# Residue replacements in a nanobody against a ParE-like toxin

The target was a bacterial ParE-like toxin domain-containing protein.

Target sequence: MKIRQINFLPKFHKNWDALPKEAQIKARKTIEFFRADPFHPSLRLHPLRGNLRKYWSISVDRKCRIILRIEGDIANFYSIGSHAIYEKM

Starting nanobody (VHH), numbered sequentially along the chain: QVQLVESGGGLVQPGGSLRLSCAASGFDFSKSNMYWVRQPPGKGLEWVSGIIAFIDLEIYADSVEGRFTIIRDNDKKMVYLQMTSLKTEDTAVYYCAKGLNKYRVLEYDYEGQGTQVTVSS

All structures and binding outcomes described here were computed predictions, and none was measured experimentally.

## I55Q/D56Y/K102L

The I55Q/D56Y/K102L design ranked lower than the starting nanobody, which remained the parent sequence. Binder I55 had rested against target F8 and W16, whereas D56 and K102 had only grazed target R28 and H13, respectively. The new design could not be placed reliably. Polar glutamine may have suited the aromatic surface poorly, but its effect was not isolated.

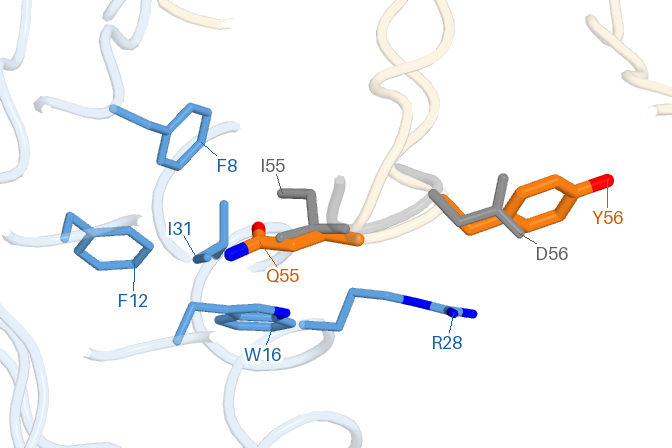
I55Q/D56Y overlaid on the parent pose near target F8, W16 and R28, with old side chains gray, new ones orange and target residues blue. Each close-up shows one of several predicted models, with close polar atoms joined by dashes; the text follows the consensus of the predictions, so the two can differ.

## S32Y/R104F

Predicted binding was reduced by S32Y/R104F, and the pair was dropped. Binder S32 had made no stable contact, and R104 had only brushed target Q5 and N7. With bulky aromatic rings at both positions, the binding geometry became uncertain. Those sparse contacts did not explain the decline.

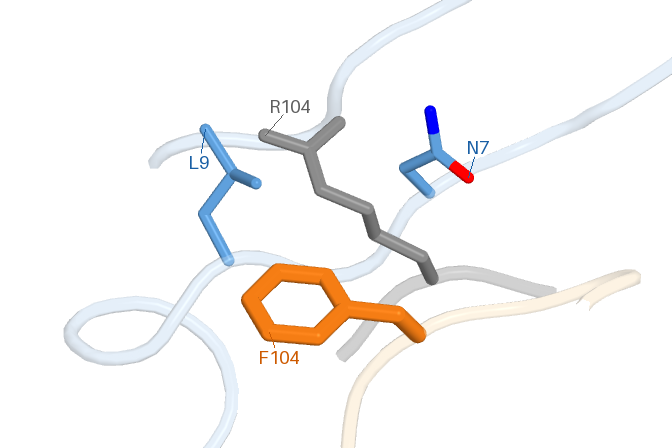
R104F superimposed on the parent pose beside target N7 and L9.

## E58T/Y103S

With E58T/Y103S, the design ranked lower and was set aside. Binder E58 had lacked a steady contact, but Y103 had shared a backbone hydrogen bond with target F8 and leaned against P10 and H13. No dependable complex emerged. Serine can make the same backbone bond but offers far less surface, which may have contributed.

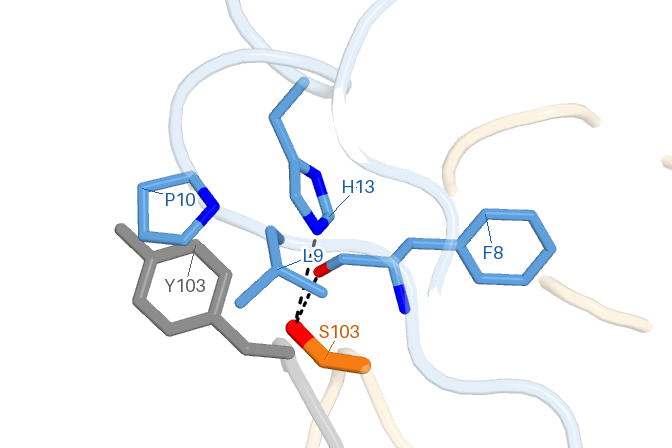
Y103S with target F8, P10 and H13.

## F54Q/D56I/I59L

F54Q/D56I/I59L reduced predicted binding, leaving the parent sequence in place. Binder F54 had sat among target F8, F12, H13 and W16, I59 against target R35, and D56 at the fringe of target R28. The new arrangement was unresolved. Removing phenylalanine from an aromatic cluster was a plausible cause, although either accompanying replacement could have mattered.

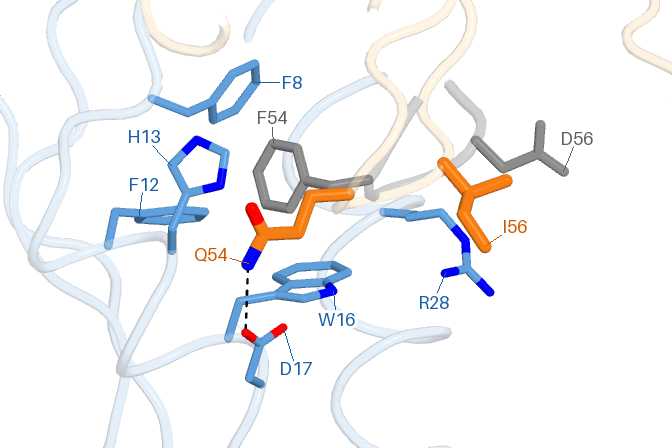
F54Q/D56I with target F8, F12, H13, W16 and R28.

## L106V

On its own, L106V ranked lower and was not adopted. Binder L106 had made only glancing contact with target R4 and Q5, yet the design with the shorter, beta-branched valine had no reliable placement. Such marginal contacts offered no clear explanation.

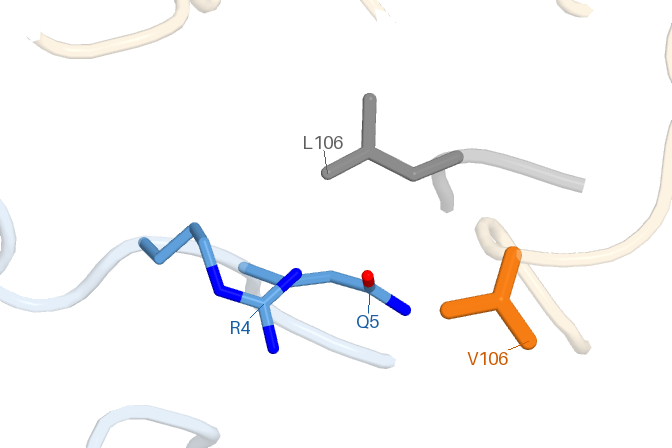
L106V beside target R4 and Q5.

## V105M

V105M improved predicted binding, and this design became the parent sequence. Binder V105 had contacted I6 and F8 on a target strand, with backbone hydrogen bonds to Q5 and N7. Methionine kept the I6 and F8 contacts and the Q5 bond, and added packing against target Q5 and R35. The N7 bond disappeared, as did one from the backbone of binder Y60 to target R35. The reach of the longer, flexible, nonpolar side chain probably outweighed these losses.

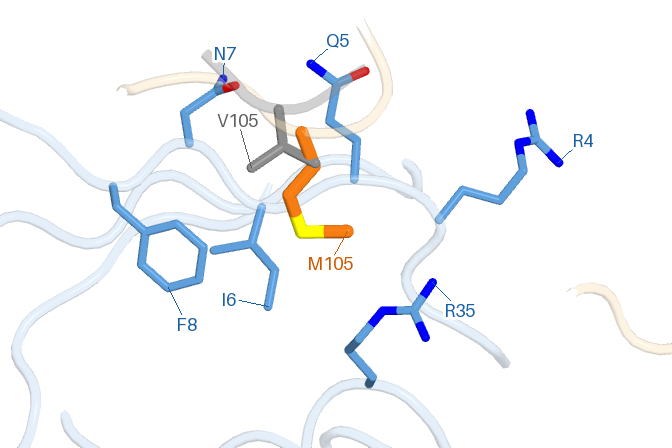
V105M with target Q5, I6, N7, F8 and R35.

## Y103Q/L106V

Against the new parent sequence, Y103Q/L106V ranked lower and was not kept. Binder Q103 preserved the backbone bond with target F8 but lost the tyrosine's packing against F8, P10 and H13. Binder position 106 traded a faint contact with target R4 for one with Q5. Losing the ring may have been a cost in this background, though L106V had also ranked lower alone.

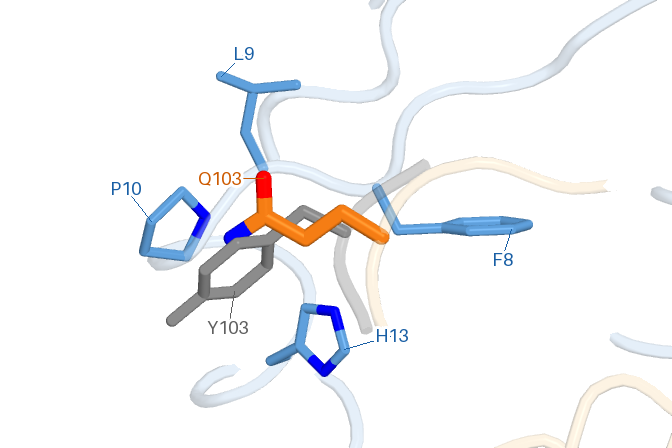
Y103Q with target F8, P10 and H13.

## L106V/Y108F

Predicted binding was greatly reduced with L106V/Y108F, so the parent sequence stood. Binder L106 had only skimmed target R4, and Y108, which now lost its hydroxyl group, had had no persistent target contact. The resulting complex was uncertain, and the earlier contacts did not account for so large a drop.

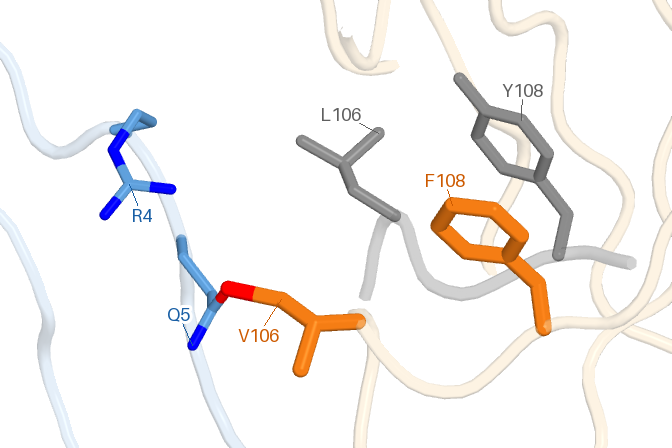
L106V/Y108F with target R4 and Q5.

## S32H/I52V/Y103Q

The S32H/I52V/Y103Q design ranked lower and was discarded. Binder S32 had not steadily engaged the target, I52 had just reached target F8, and Y103 had covered target F8, P10 and H13. Y103Q altered the most extensive of these contacts, but without a trustworthy structure or separate replacements, the cause remained open.

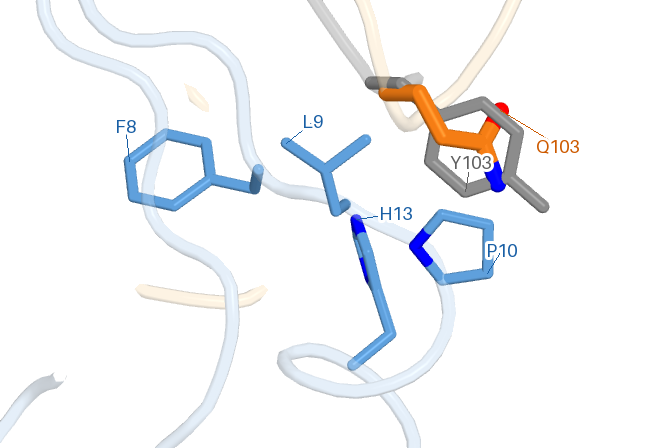
Y103Q shown against target F8, L9, P10 and H13.

## F29I/M105T/Y108F

F29I/M105T/Y108F reduced predicted binding and was not carried forward. Binder positions 29 and 108 made no stable target contact before or after. T105 retained the backbone bond to target Q5 and gained hydrogen bonding with the backbone of I6, but lost methionine's packing against Q5, I6, F8 and R35. This suggested that polar bonds did not make up for the longer side chain, although indirect effects of the other replacements were possible.

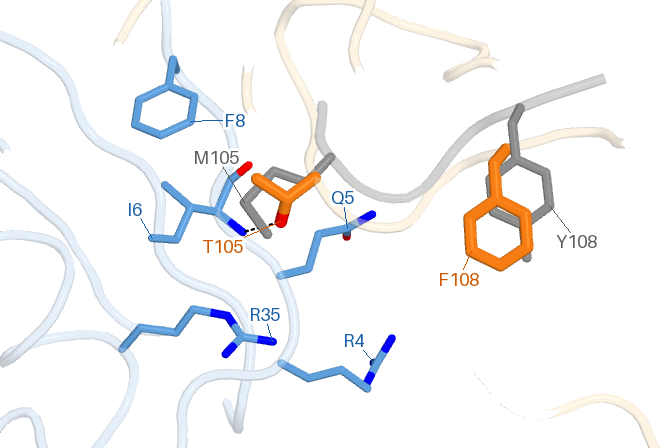
M105T/Y108F with target Q5, I6, F8 and R35.

## L100R/Y103Q/L106V

The L100R/Y103Q/L106V design ranked higher, and all three replacements joined V105M in the parent sequence. Binder Q103 kept the backbone bond with target F8 and the contact with P10, while V106 formed a backbone hydrogen bond to target Q5. Elsewhere, binder I55 reached target I31, M105 gained a backbone bond with target I6, and R104 lost its packing against target N7.

Because Y103Q/L106V had ranked lower against the same parent sequence, L100R made the difference in this combination. Neither leucine nor arginine there contacted the target steadily, so the benefit was presumably indirect, perhaps through the shape of the binder loop.

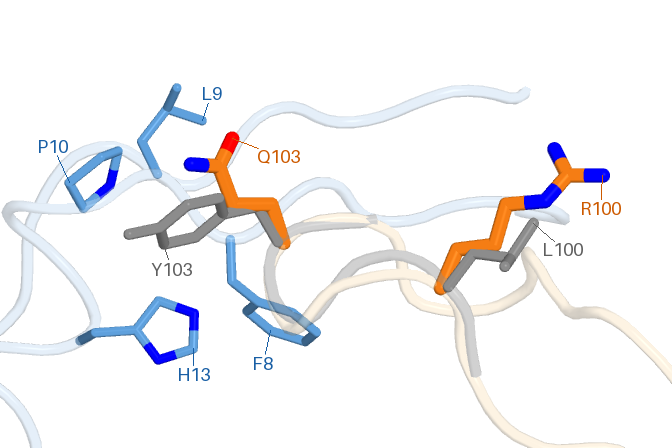
L100R/Y103Q with target F8, P10 and H13.

## M105V

The reversion M105V sharply reduced predicted binding, and methionine was retained. Binder M105 had lain against target Q5, I6, F8 and R35, with backbone bonds to Q5 and I6, whereas the valine design could not be positioned with confidence. Together with the earlier gain from V105M, this pointed to a preference for the longer side chain.

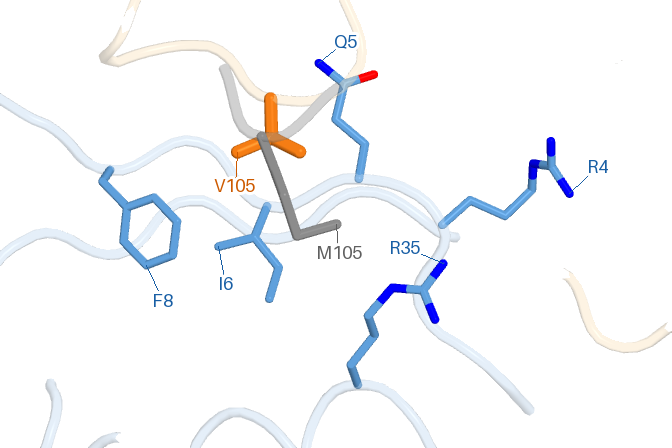
M105V near target Q5, I6, F8 and R35.

## K102I

K102I ranked far lower than the parent sequence and was rejected. Binder K102 had lain alongside target H13 and made a backbone hydrogen bond to it. The isoleucine design gave no well-defined complex. A branched, uncharged residue may have been unable to follow the path of the long, flexible lysine.

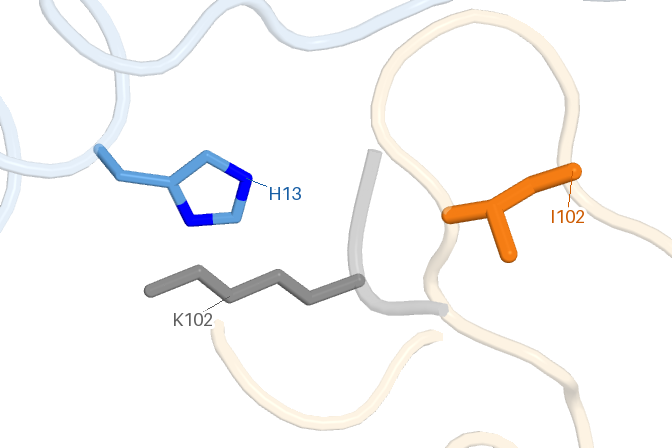
K102I overlaid on the parent pose next to target H13.

## I55F/K102E/R104P

Predicted binding was strongly reduced by I55F/K102E/R104P, and none of these was kept. Binder I55 had fitted against target F8, W16 and I31, K102 had engaged target H13, and R104 had lightly met target Q5, I6 and N7. The new contacts could not be established. Crowding by phenylalanine, charge reversal by glutamate and backbone restriction by proline were all possible causes.

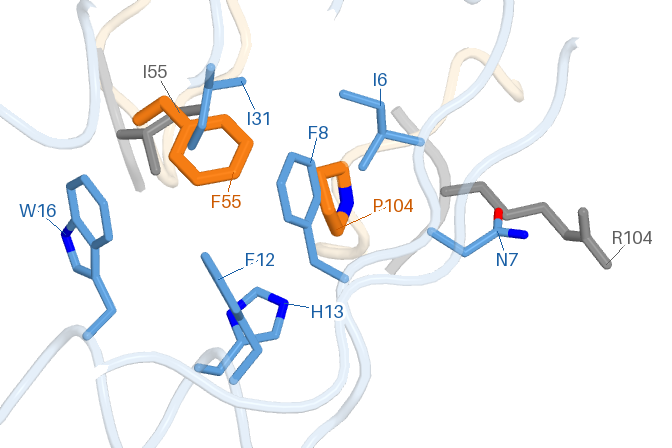
I55F/R104P superimposed on the parent pose with target I6, N7, F8, W16 and I31.

## S32H/I52V

S32H/I52V greatly improved predicted binding and entered the parent sequence. Binder V52 settled against target F8, which I52 had only grazed, while M105 lost its contact with that ring. Binder H32, like serine before it, had no steady target contact. The smaller valine may have allowed a closer fit, but neither replacement was tested alone. The pair had ranked lower alongside Y103Q before L100R and L106V were present, suggesting that its value depended on the surrounding sequence.

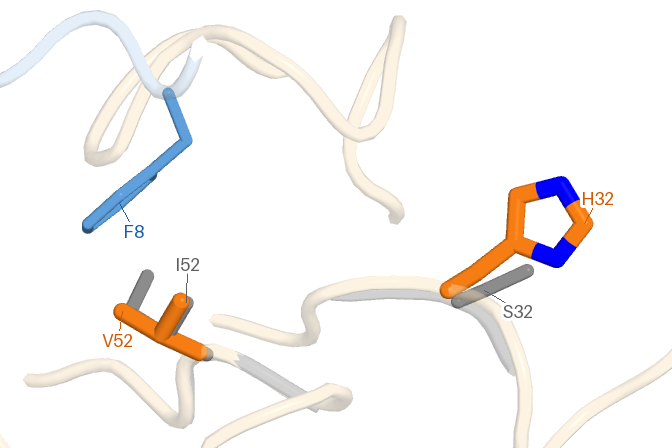
S32H/I52V with target F8.

## F54I/D56E/I59L

With F54I/D56E/I59L, the design ranked far lower and was dropped. Binder F54 had contacted target F8, F12, H13 and W16, with a backbone bond to W16. D56 had made a backbone bond to target R28, and I59 had rested on target R35. No reliable binding mode remained. As with F54Q, loss of the ring was a likely contributor, but positions 56 and 59 had changed in both designs.

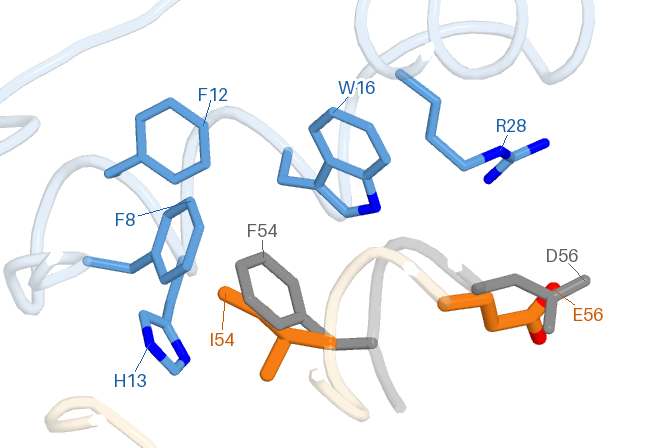
F54I/D56E with target F8, F12, H13, W16 and R28.

## M105P

M105P caused a large reduction in predicted binding, and the parent sequence was retained. Binder M105 had contacted target Q5, I6 and R35 while its backbone bonded to Q5 and I6. Placement of the proline design was uncertain. Proline lacks an amide hydrogen and methionine's reach, so it probably compromised both strand pairing and packing.

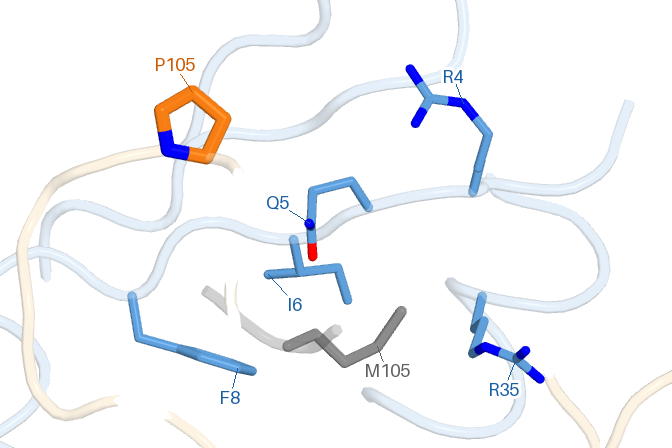
M105P overlaid on the parent pose near target Q5, I6, F8 and R35.

## S32H/I52V/L100R/Y103Q/V105M/L106V

The best design overall carried S32H/I52V/L100R/Y103Q/V105M/L106V. It ranked far higher than the starting nanobody, and its interface was predicted with confidence.

Final sequence: QVQLVESGGGLVQPGGSLRLSCAASGFDFSKHNMYWVRQPPGKGLEWVSGIVAFIDLEIYADSVEGRFTIIRDNDKKMVYLQMTSLKTEDTAVYYCAKGRNKQRMVEYDYEGQGTQVTVSS

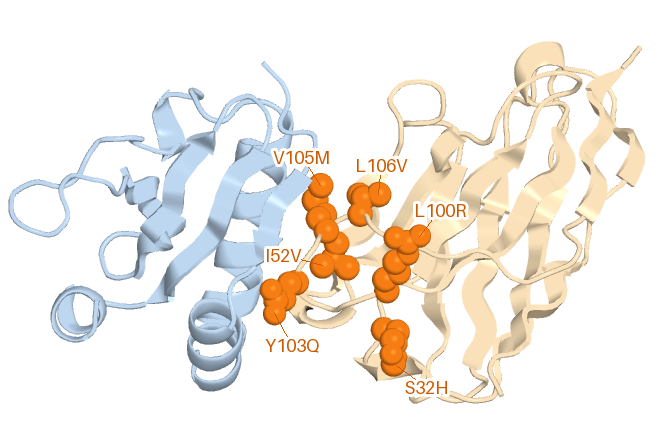
The whole final complex, with the target pale blue, the binder pale orange and side chains that differ from the start as orange spheres.

## What the predictions favored

The predictions favored nonpolar coverage of target F8, F12, W16 and I31, supplied by aromatic F54 and aliphatic V52 and I55 in the binder. They also favored backbone hydrogen bonds from binder positions 103, 105 and 106 to the target strand at Q5, I6 and F8. The clearest side-chain preferences were for long, flexible residues: methionine at 105, reaching target R35, and lysine at 102, against target H13. Around this core, binder D56, L57 and I59 met target R28, E32 and R35, and acidic D62, which was never varied, formed a salt bridge with target K2.

The predictions disfavored valine or proline at binder position 105 and isoleucine at 102. Threonine at 105, loss of the F54 ring, and polar or bulkier residues at 55 also appeared best avoided, although these were tested only in combinations. Arginine at 100 helped without a steady target contact, and Y103Q, L106V and S32H/I52V featured in higher-ranking designs only when it was present.